The target was a calcium-binding protein.

Target sequence: MKSIIAPREKKRYEQIIEEATMDCHDEDEQISGWACLLDDWIHTPCNCTIGKEMAVLEKVDTDDTGNAIIGVIKLNKTKLRVLIQDIVLDNPEAMTYINAYRYWCKNGS

Starting minibinder sequence: SLEEEYKKEREGVKPSFDKYVKDILELTKGKDPEVLKELNKIIKLFEDPKNAAKANREARLLYIKTKRKLRMEGKLPQ

Computed backbone of the complex, before any changes:
């Protein structure tokens, strides 16, 4: 299925991408920049959904390689580390930032 | 051995780590207690070879966070 992005939404994502990668000199720093921005806009701890399951997103972090952004979630008393792009939040503004990250990964990595 | 592999990894990331430490200290002019507290924890983490790669990633994150904080405060030179 082809994803179609409205011009205003694309412009918003591009503005967020500029904010996320500002002052970054290489891809490693760009991932750190995204982690900082997502941490600022995703006010953890917060409720989230992973697939069909309700969970609590406790922290935004990078993975052990520094090449991906993960959420540390608590699901049924178990802590899990999942890719941030697999997490759904109720807050639409926070979700806009996650969606901008998805767009960046698809078009700018 | 595993310990020797960790030590090689630490030496590989040391130039990056040293640069971030230097850059953070220059950005703050050594005067931001919260940043210095976190930086000291990260330096201590780097001393253990098992944790050196993690310490480098944390230093990079602190560098970006600090630079953005100062930019918001109007204190970032350009």
């Amino acid at each position: 299925m082809k994803s179609i992005i409205a011009p205003r939404e694309k412009k918003r994502y591009e503005q967020i991408i500029e904010e996320a990668t500002m002052d970054c000199h290489d891809e490693d720093e760009q991932i750190s920049g995204w982690a900082c921005l997502l941490d600022d806009w995703i006010h953890t701890p917060c409720n989230c959904t992973i697939g069909k399951e309700m969970a609590v997103l406790e922290k935004v972090d990078t993975d052990d390689t520094g090449n991906a952004i993960i959420g540390v979630i608590k699901l049924n008393k178990t802590k899990l580390r999942v890719l941030i792009q697999d997490i759904v939040l109720d807050n639409p503004e926070a979700m806009t930032y996650i969606n901008a990250y998805r767009y960046w990964c698809k078009n700018g990595s | 051995s595993l310990e020797e592999e960790y030590k090689k990894e630490r030496e590989g990331v040391k130039p990056s780590f040293d640069k971030y430490v230097k850059d953070i200290l220059e950005l703050t002019k050594g005067k931001d207690p919260e940043v210095l507290k976190e930086l000291n924890k990260i330096i201590k983490l780097f001393e253990d070879p098992k944790n050196a790669a993690k310490a480098n990633r944390e230093a990079r994150l602190l560098y970006i966070k600090t630079k953005r904080k100062l930019r918001m405060e109007g204190k970032l030179p350009q």

All structures and changes in binding described here were computed predictions, not measurements.

The first step was I64N, in helix 3 of the binder, where the isoleucine rested against the target's C36. The substitution was predicted to be severely damaging, and the starting design remained the incumbent. The variant could not be placed on the target with confidence. A small polar amide was probably a poor replacement for a hydrocarbon side chain that had covered part of the target's surface.

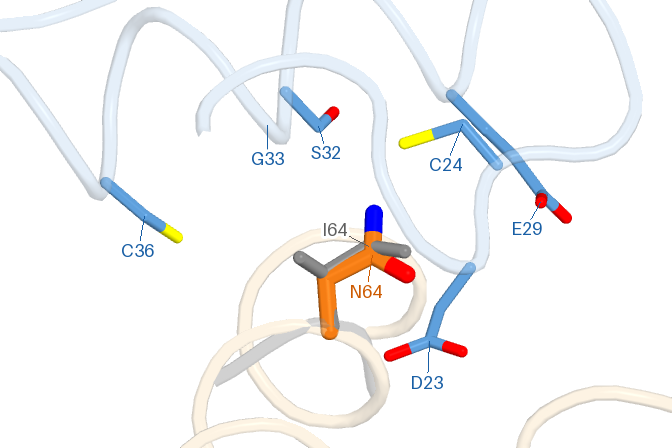
I64N, laid onto the earlier design's pose, with the old side chain in gray, the new one in orange and target residues including C24, S32 and C36 in blue. The close-ups each come from a single predicted structure, whose polar contacts are dashed; the discussion ignores those that don't recur across predictions.

Next came K19P in helix 1, replacing a lysine that only grazed the target's E29. This was predicted to diminish binding and was not kept. The proline made no lasting contact with the target. With so little contact to lose, the likelier cost lay in the backbone, since proline lacks the amide hydrogen used in helical hydrogen bonding and may have distorted helix 1.

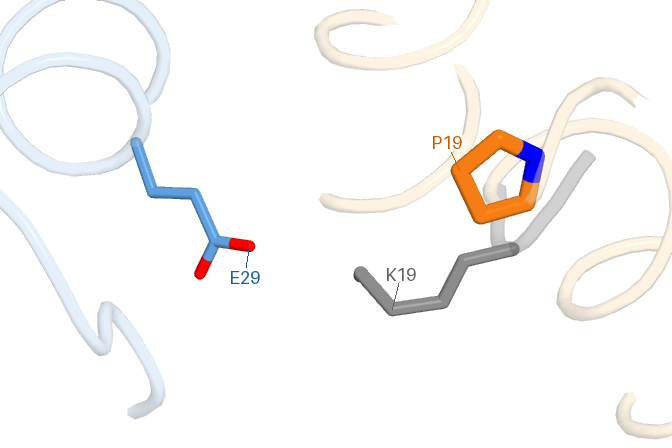
K19P beside the target's E29.

K41E reversed the charge of a helix 2 residue that had no regular contact with the target. Predicted binding was essentially unchanged, and the incumbent stayed. The glutamate did not engage the target either, although elsewhere the binder's R60 went from hydrogen bonding with the target's S32 to simply lying against it. Position 41 was presumably too far from the interface for its charge to matter much.

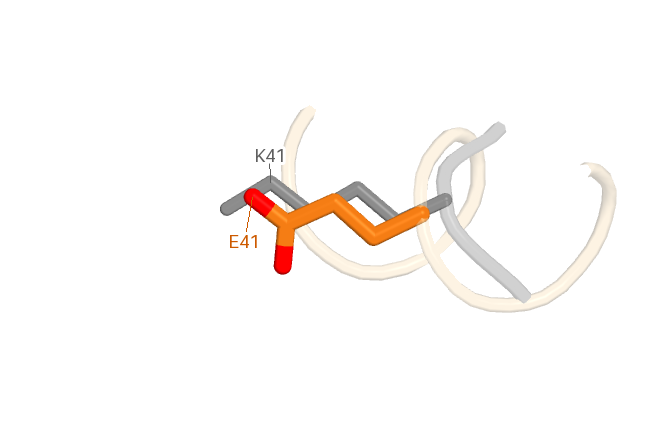
K41E, with no target residue near enough to be drawn.

With I64L, the isoleucine lying on the target's C36 was exchanged for its isomer. The swap was predicted to be tolerated, but brought no clear gain and was not adopted. Leucine touched the target's C24, E29 and S32, while the binder's R60 gained contact with S32 and its K67 formed a salt bridge to the target's D23. The site appeared to accept a differently branched side chain that remained hydrophobic.

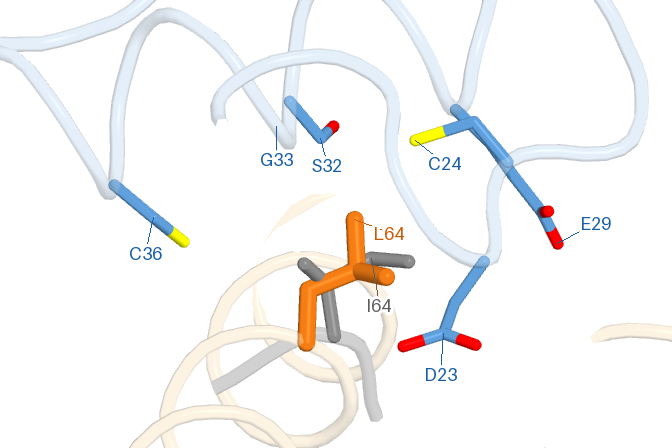
I64L among the target's D23, C24, E29, S32, G33 and C36.

The following step, R68L, replaced a helix 3 arginine that lay against the target's G33 and hydrogen bonded to the backbone of A20, M22 and G33. It was predicted to diminish binding sharply, so the arginine stayed. No reliable bound arrangement emerged. Leucine is shorter and its side chain cannot donate hydrogen bonds, so it probably supplied neither the reach nor the polar anchoring of the arginine.

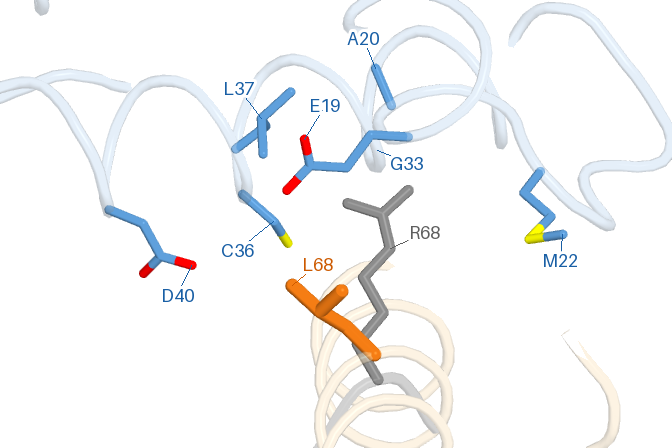
R68L with nearby target residues, including A20, M22, G33 and D40.

K67Q put a neutral amide in place of the helix 3 lysine that leaned on the target's D23. Binding was predicted to stay about level, and the incumbent was retained. Glutamine only brushed D23, and the binder's R68 lost its hydrogen bond to the backbone of the target's M22. The lysine had formed no salt bridge in this incumbent, which may be why its charge was dispensable.

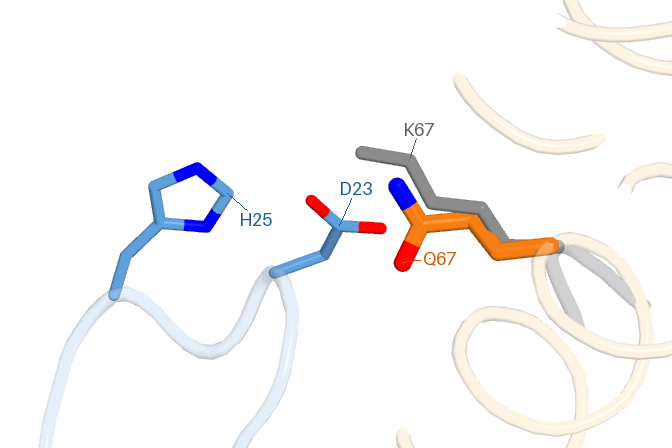
K67Q near the target's D23 and H25.

I64F introduced an aromatic ring where isoleucine met the target's C36. This substitution was predicted to boost binding, and the variant became the incumbent. The ring lay against the target's C24, E29 and S32. Around it, the binder's R60 gained contact with S32 and its K67 formed a salt bridge to the target's D23. The binder's R68 gave up its backbone hydrogen bonds to the target's A20, M22 and G33 and paired with E19. Leucine at position 64 had reached the same target residues as phenylalanine without benefit, so the gain may have come from the larger, flatter ring filling the site more fully, from the rearrangement of R68, or from both.

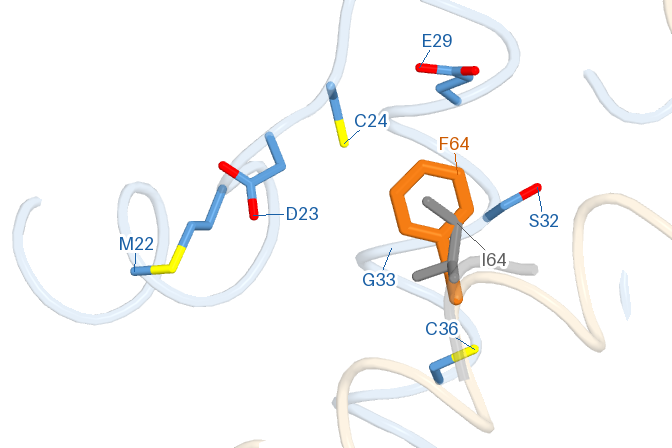
I64F surrounded by target residues including C24, E29, S32 and C36.

On the design now carrying F64, R68W replaced an arginine that formed salt bridges with the target's E19 and D40 and lay along C36, L37 and D40. The change was predicted to be damaging and was dropped. Tryptophan touched all four residues and hydrogen bonded to D40. The binder's K65 settled against the target's C36, but R60 and R71 lost their packing against the target's S32 and M22, respectively. A neutral indole apparently could not make up for a positive charge between two carboxylates.

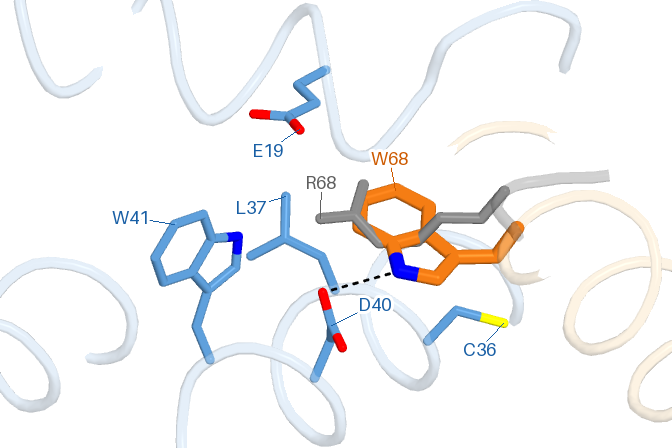
R68W with the target's E19, C36, L37, D40 and W41.

R60H altered another helix 3 arginine, one that stretched across the target's D28, E29 and S32 and hydrogen bonded to S32. Predicted binding fell steeply, and the incumbent stood. The variant had no dependable position on the target. Histidine, shorter and mostly uncharged at neutral pH, was probably unable to span this acidic patch or complement its charge.

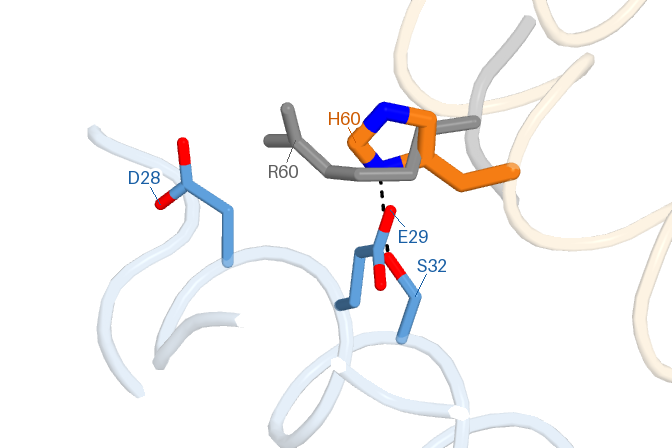
R60H next to the target's D28, E29 and S32.

In K65L, leucine took the place of a helix 3 lysine that made only glancing contact with the target's C36. It was predicted to be highly damaging and was rejected. The complex could no longer be modelled with confidence, and the lysine's slight contact did not explain so large a loss.

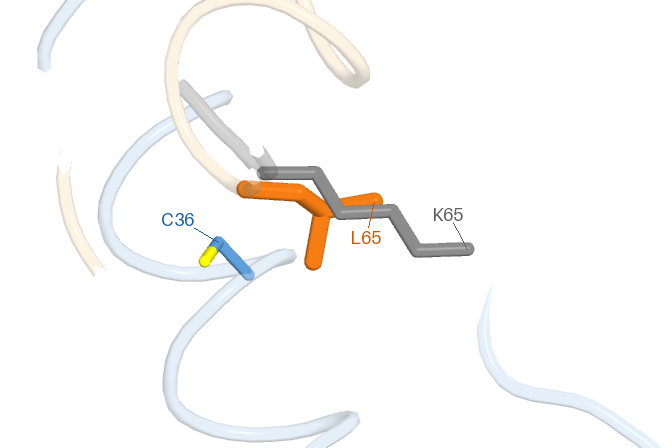
K65L beside the target's C36.

R60F placed a phenyl ring where arginine had covered the target's D28 and E29 and hydrogen bonded to S32. The substitution was predicted to diminish binding greatly, leaving the incumbent in place. No trustworthy model of the bound variant was obtained. The ring offered bulk without a charge or a hydrogen bond donor, likely a poor match for two carboxylates and a hydroxyl.

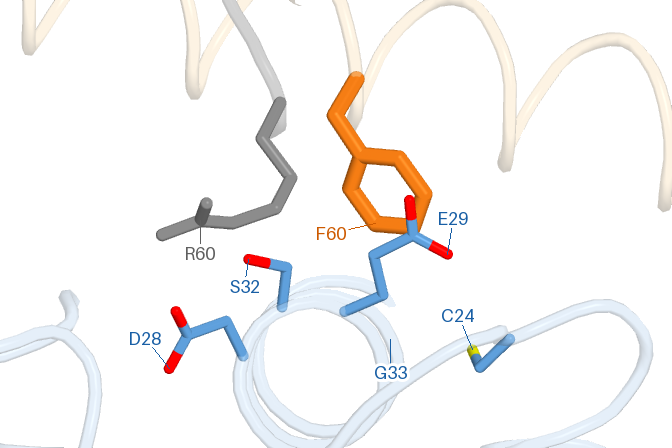
R60F among the target's C24, D28, E29, S32 and G33.

Toward the end of helix 3, M72K replaced a methionine that just reached the target's D40. This was predicted to be advantageous, and K72 joined F64 in the new incumbent. The lysine formed a salt bridge with D40, with no contacts gained or lost elsewhere. Turning a marginal nonpolar contact into a charge pair was the most direct explanation.

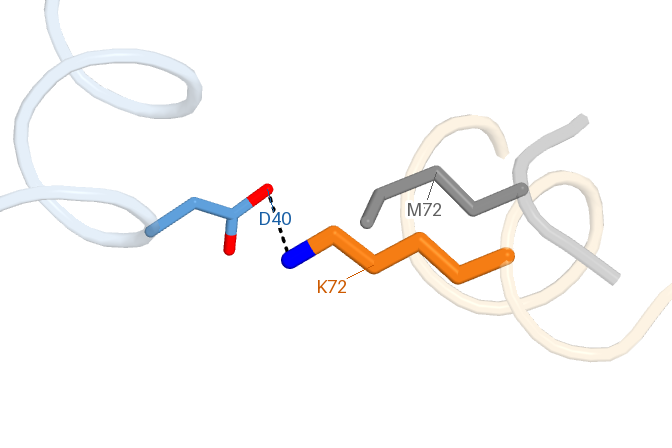
M72K and the target's D40.

R60K kept the positive charge at a position where arginine lay over the target's D28, E29 and S32, hydrogen bonding to S32 and now also to the D28 backbone. It was predicted to be strongly damaging and was not carried forward. Lysine still touched D28 and S32 and formed a salt bridge with D28, and the binder's K67 gained packing against the target's D23. However, both of the arginine's hydrogen bonds and its contact with E29 were gone. Together with the histidine and phenylalanine results, this suggested that the site depended on the broad, hydrogen-bonding guanidinium group, and that charge alone was not enough.

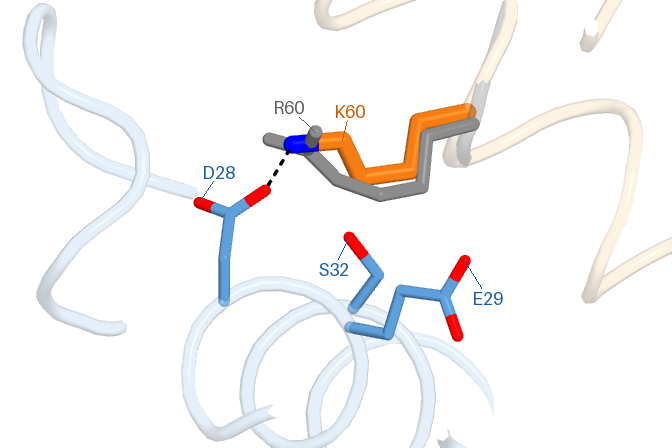
R60K with the target's D28, E29 and S32.

R57M changed a helix 3 arginine that met a target loop, hydrogen bonding to the backbone of D64 and resting on T65. Methionine was predicted to be tolerated, without displacing the incumbent. It lay against the target's G66 instead, and the binder's K19 gained a salt bridge with the target's E29. Either the hydrogen bond to the loop was worth little or the new contacts offset its loss.

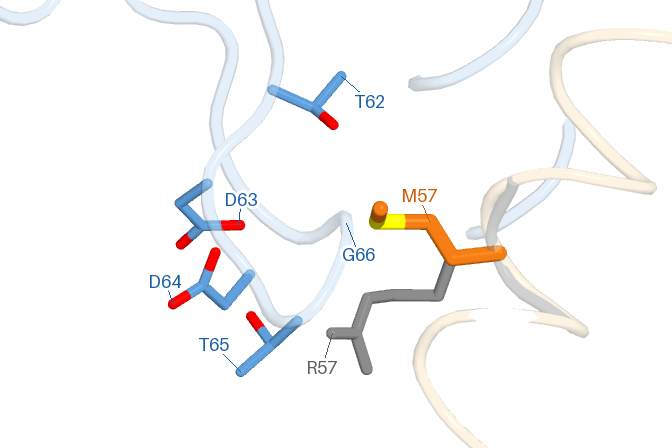
R57M alongside target residues T62 through G66.

K72V put a short, branched side chain in place of the lysine paired with the target's D40. The step was predicted to diminish binding, so the lysine was kept. Valine had no persistent contact with the target, which supported the idea that the benefit of K72 came from reaching D40 with a positive charge.

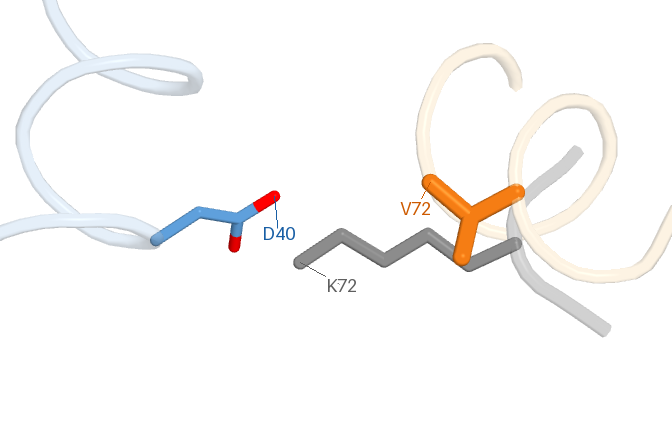
K72V near the target's D40.

R68F exchanged the arginine bridging the target's E19 and D40, and lying on C36 and L37, for phenylalanine. It was predicted to be damaging and was set aside. The ring touched the target's A20, G33, C36 and L37, but both salt bridges disappeared, and the binder's R60 lost its hydrogen bond to the backbone of the target's D28. As with tryptophan, nonpolar contact seemed to replace only part of what arginine provided.

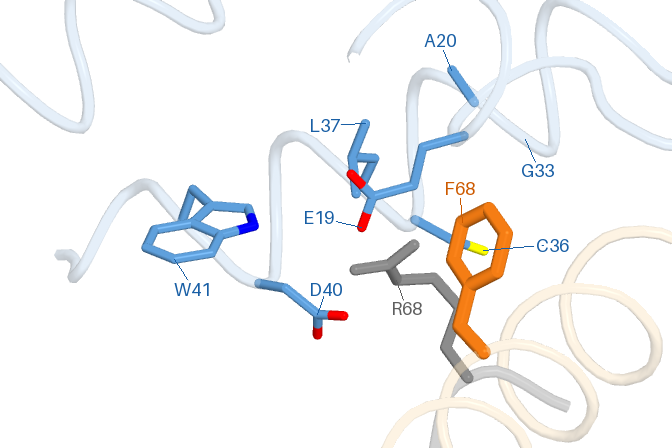
R68F amid target residues including E19, A20, G33, C36, L37 and D40.

K65V substituted valine for the helix 3 lysine that skimmed the target's C36. A large drop in binding was predicted, and the incumbent was unchanged. Valine touched C36 just as lightly, so the contacts gave no explanation. Its weak helix preference could not be the whole story at this position, because leucine favors helices and had also fared badly. Both substitutions removed a positive charge near an acidic target surface, a possible but untested common cause.

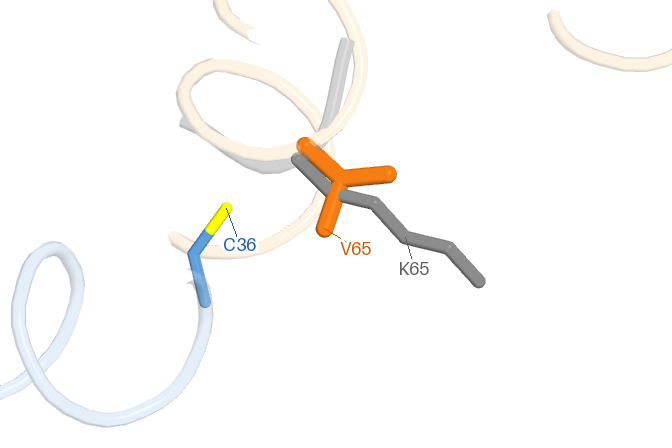
K65V next to the target's C36.

R57Q placed glutamine where arginine hydrogen bonded to the backbone of the target's D64 and touched T65. The prediction was for little change in binding, and the arginine was retained. Like methionine, glutamine rested on the target's G66. With two different neutral residues tolerated, the arginine's charge and its bond to the loop both appeared dispensable.

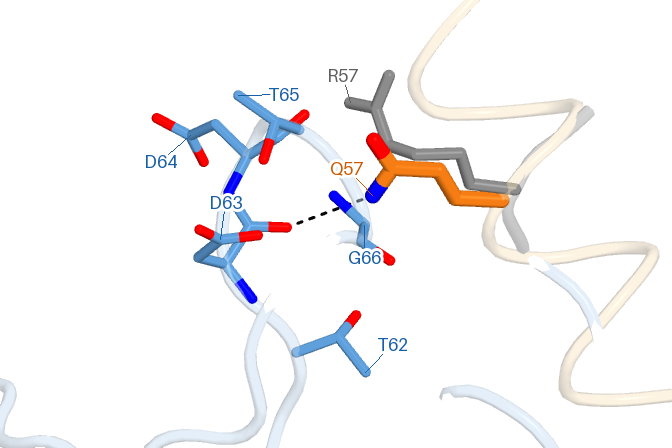
R57Q alongside the target's T62, D63, D64, T65 and G66.

The best design overall carried I64F and M72K. It was predicted to bind far better than the starting design, and its interface was modelled with confidence.

Final minibinder sequence: SLEEEYKKEREGVKPSFDKYVKDILELTKGKDPEVLKELNKIIKLFEDPKNAAKANREARLLYFKTKRKLRKEGKLPQ

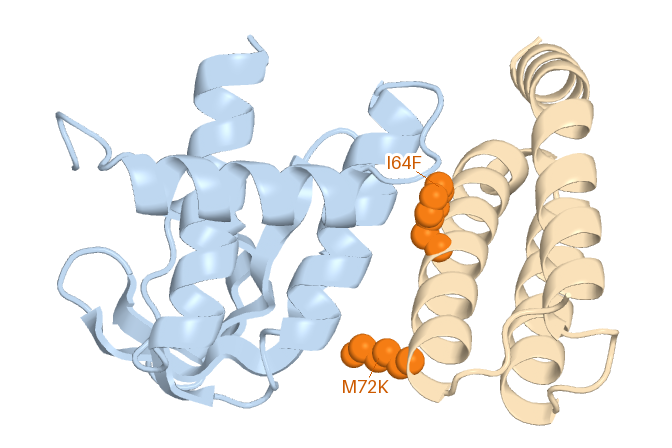
The whole final complex, with the target in pale blue, the binder in pale orange and the side chains changed by I64F and M72K as orange spheres.

For this target, the predictions favored a binder helix presenting a hydrophobic center flanked by long, positively charged side chains. Helix 3 carried nearly the whole interface, with Y20 of helix 1 adding a hydrogen bond to the target's E29. At the center, position 64 did best with phenylalanine against the target's C24, E29 and S32, ahead of isoleucine and leucine and far ahead of asparagine. Arginine was preferred on either side: at position 60 to hydrogen bond with the target's S32 and D28 backbone, and at position 68 to bridge the target's E19 and D40 while covering C36 and L37. Position 72 favored a lysine that could also reach D40.

The binder's Y20, L61 and R71 were never varied, so their preferences remained unknown, although L61 touched the target's S32 and T62 and R71 touched its M22. Binder positions 41, 57 and 67 accepted the substitutions tried. The predictions argued against a small polar residue at 64, hydrophobic replacements for R68, K65 or K72, proline at 19 in helix 1, and every replacement tried for R60, even lysine.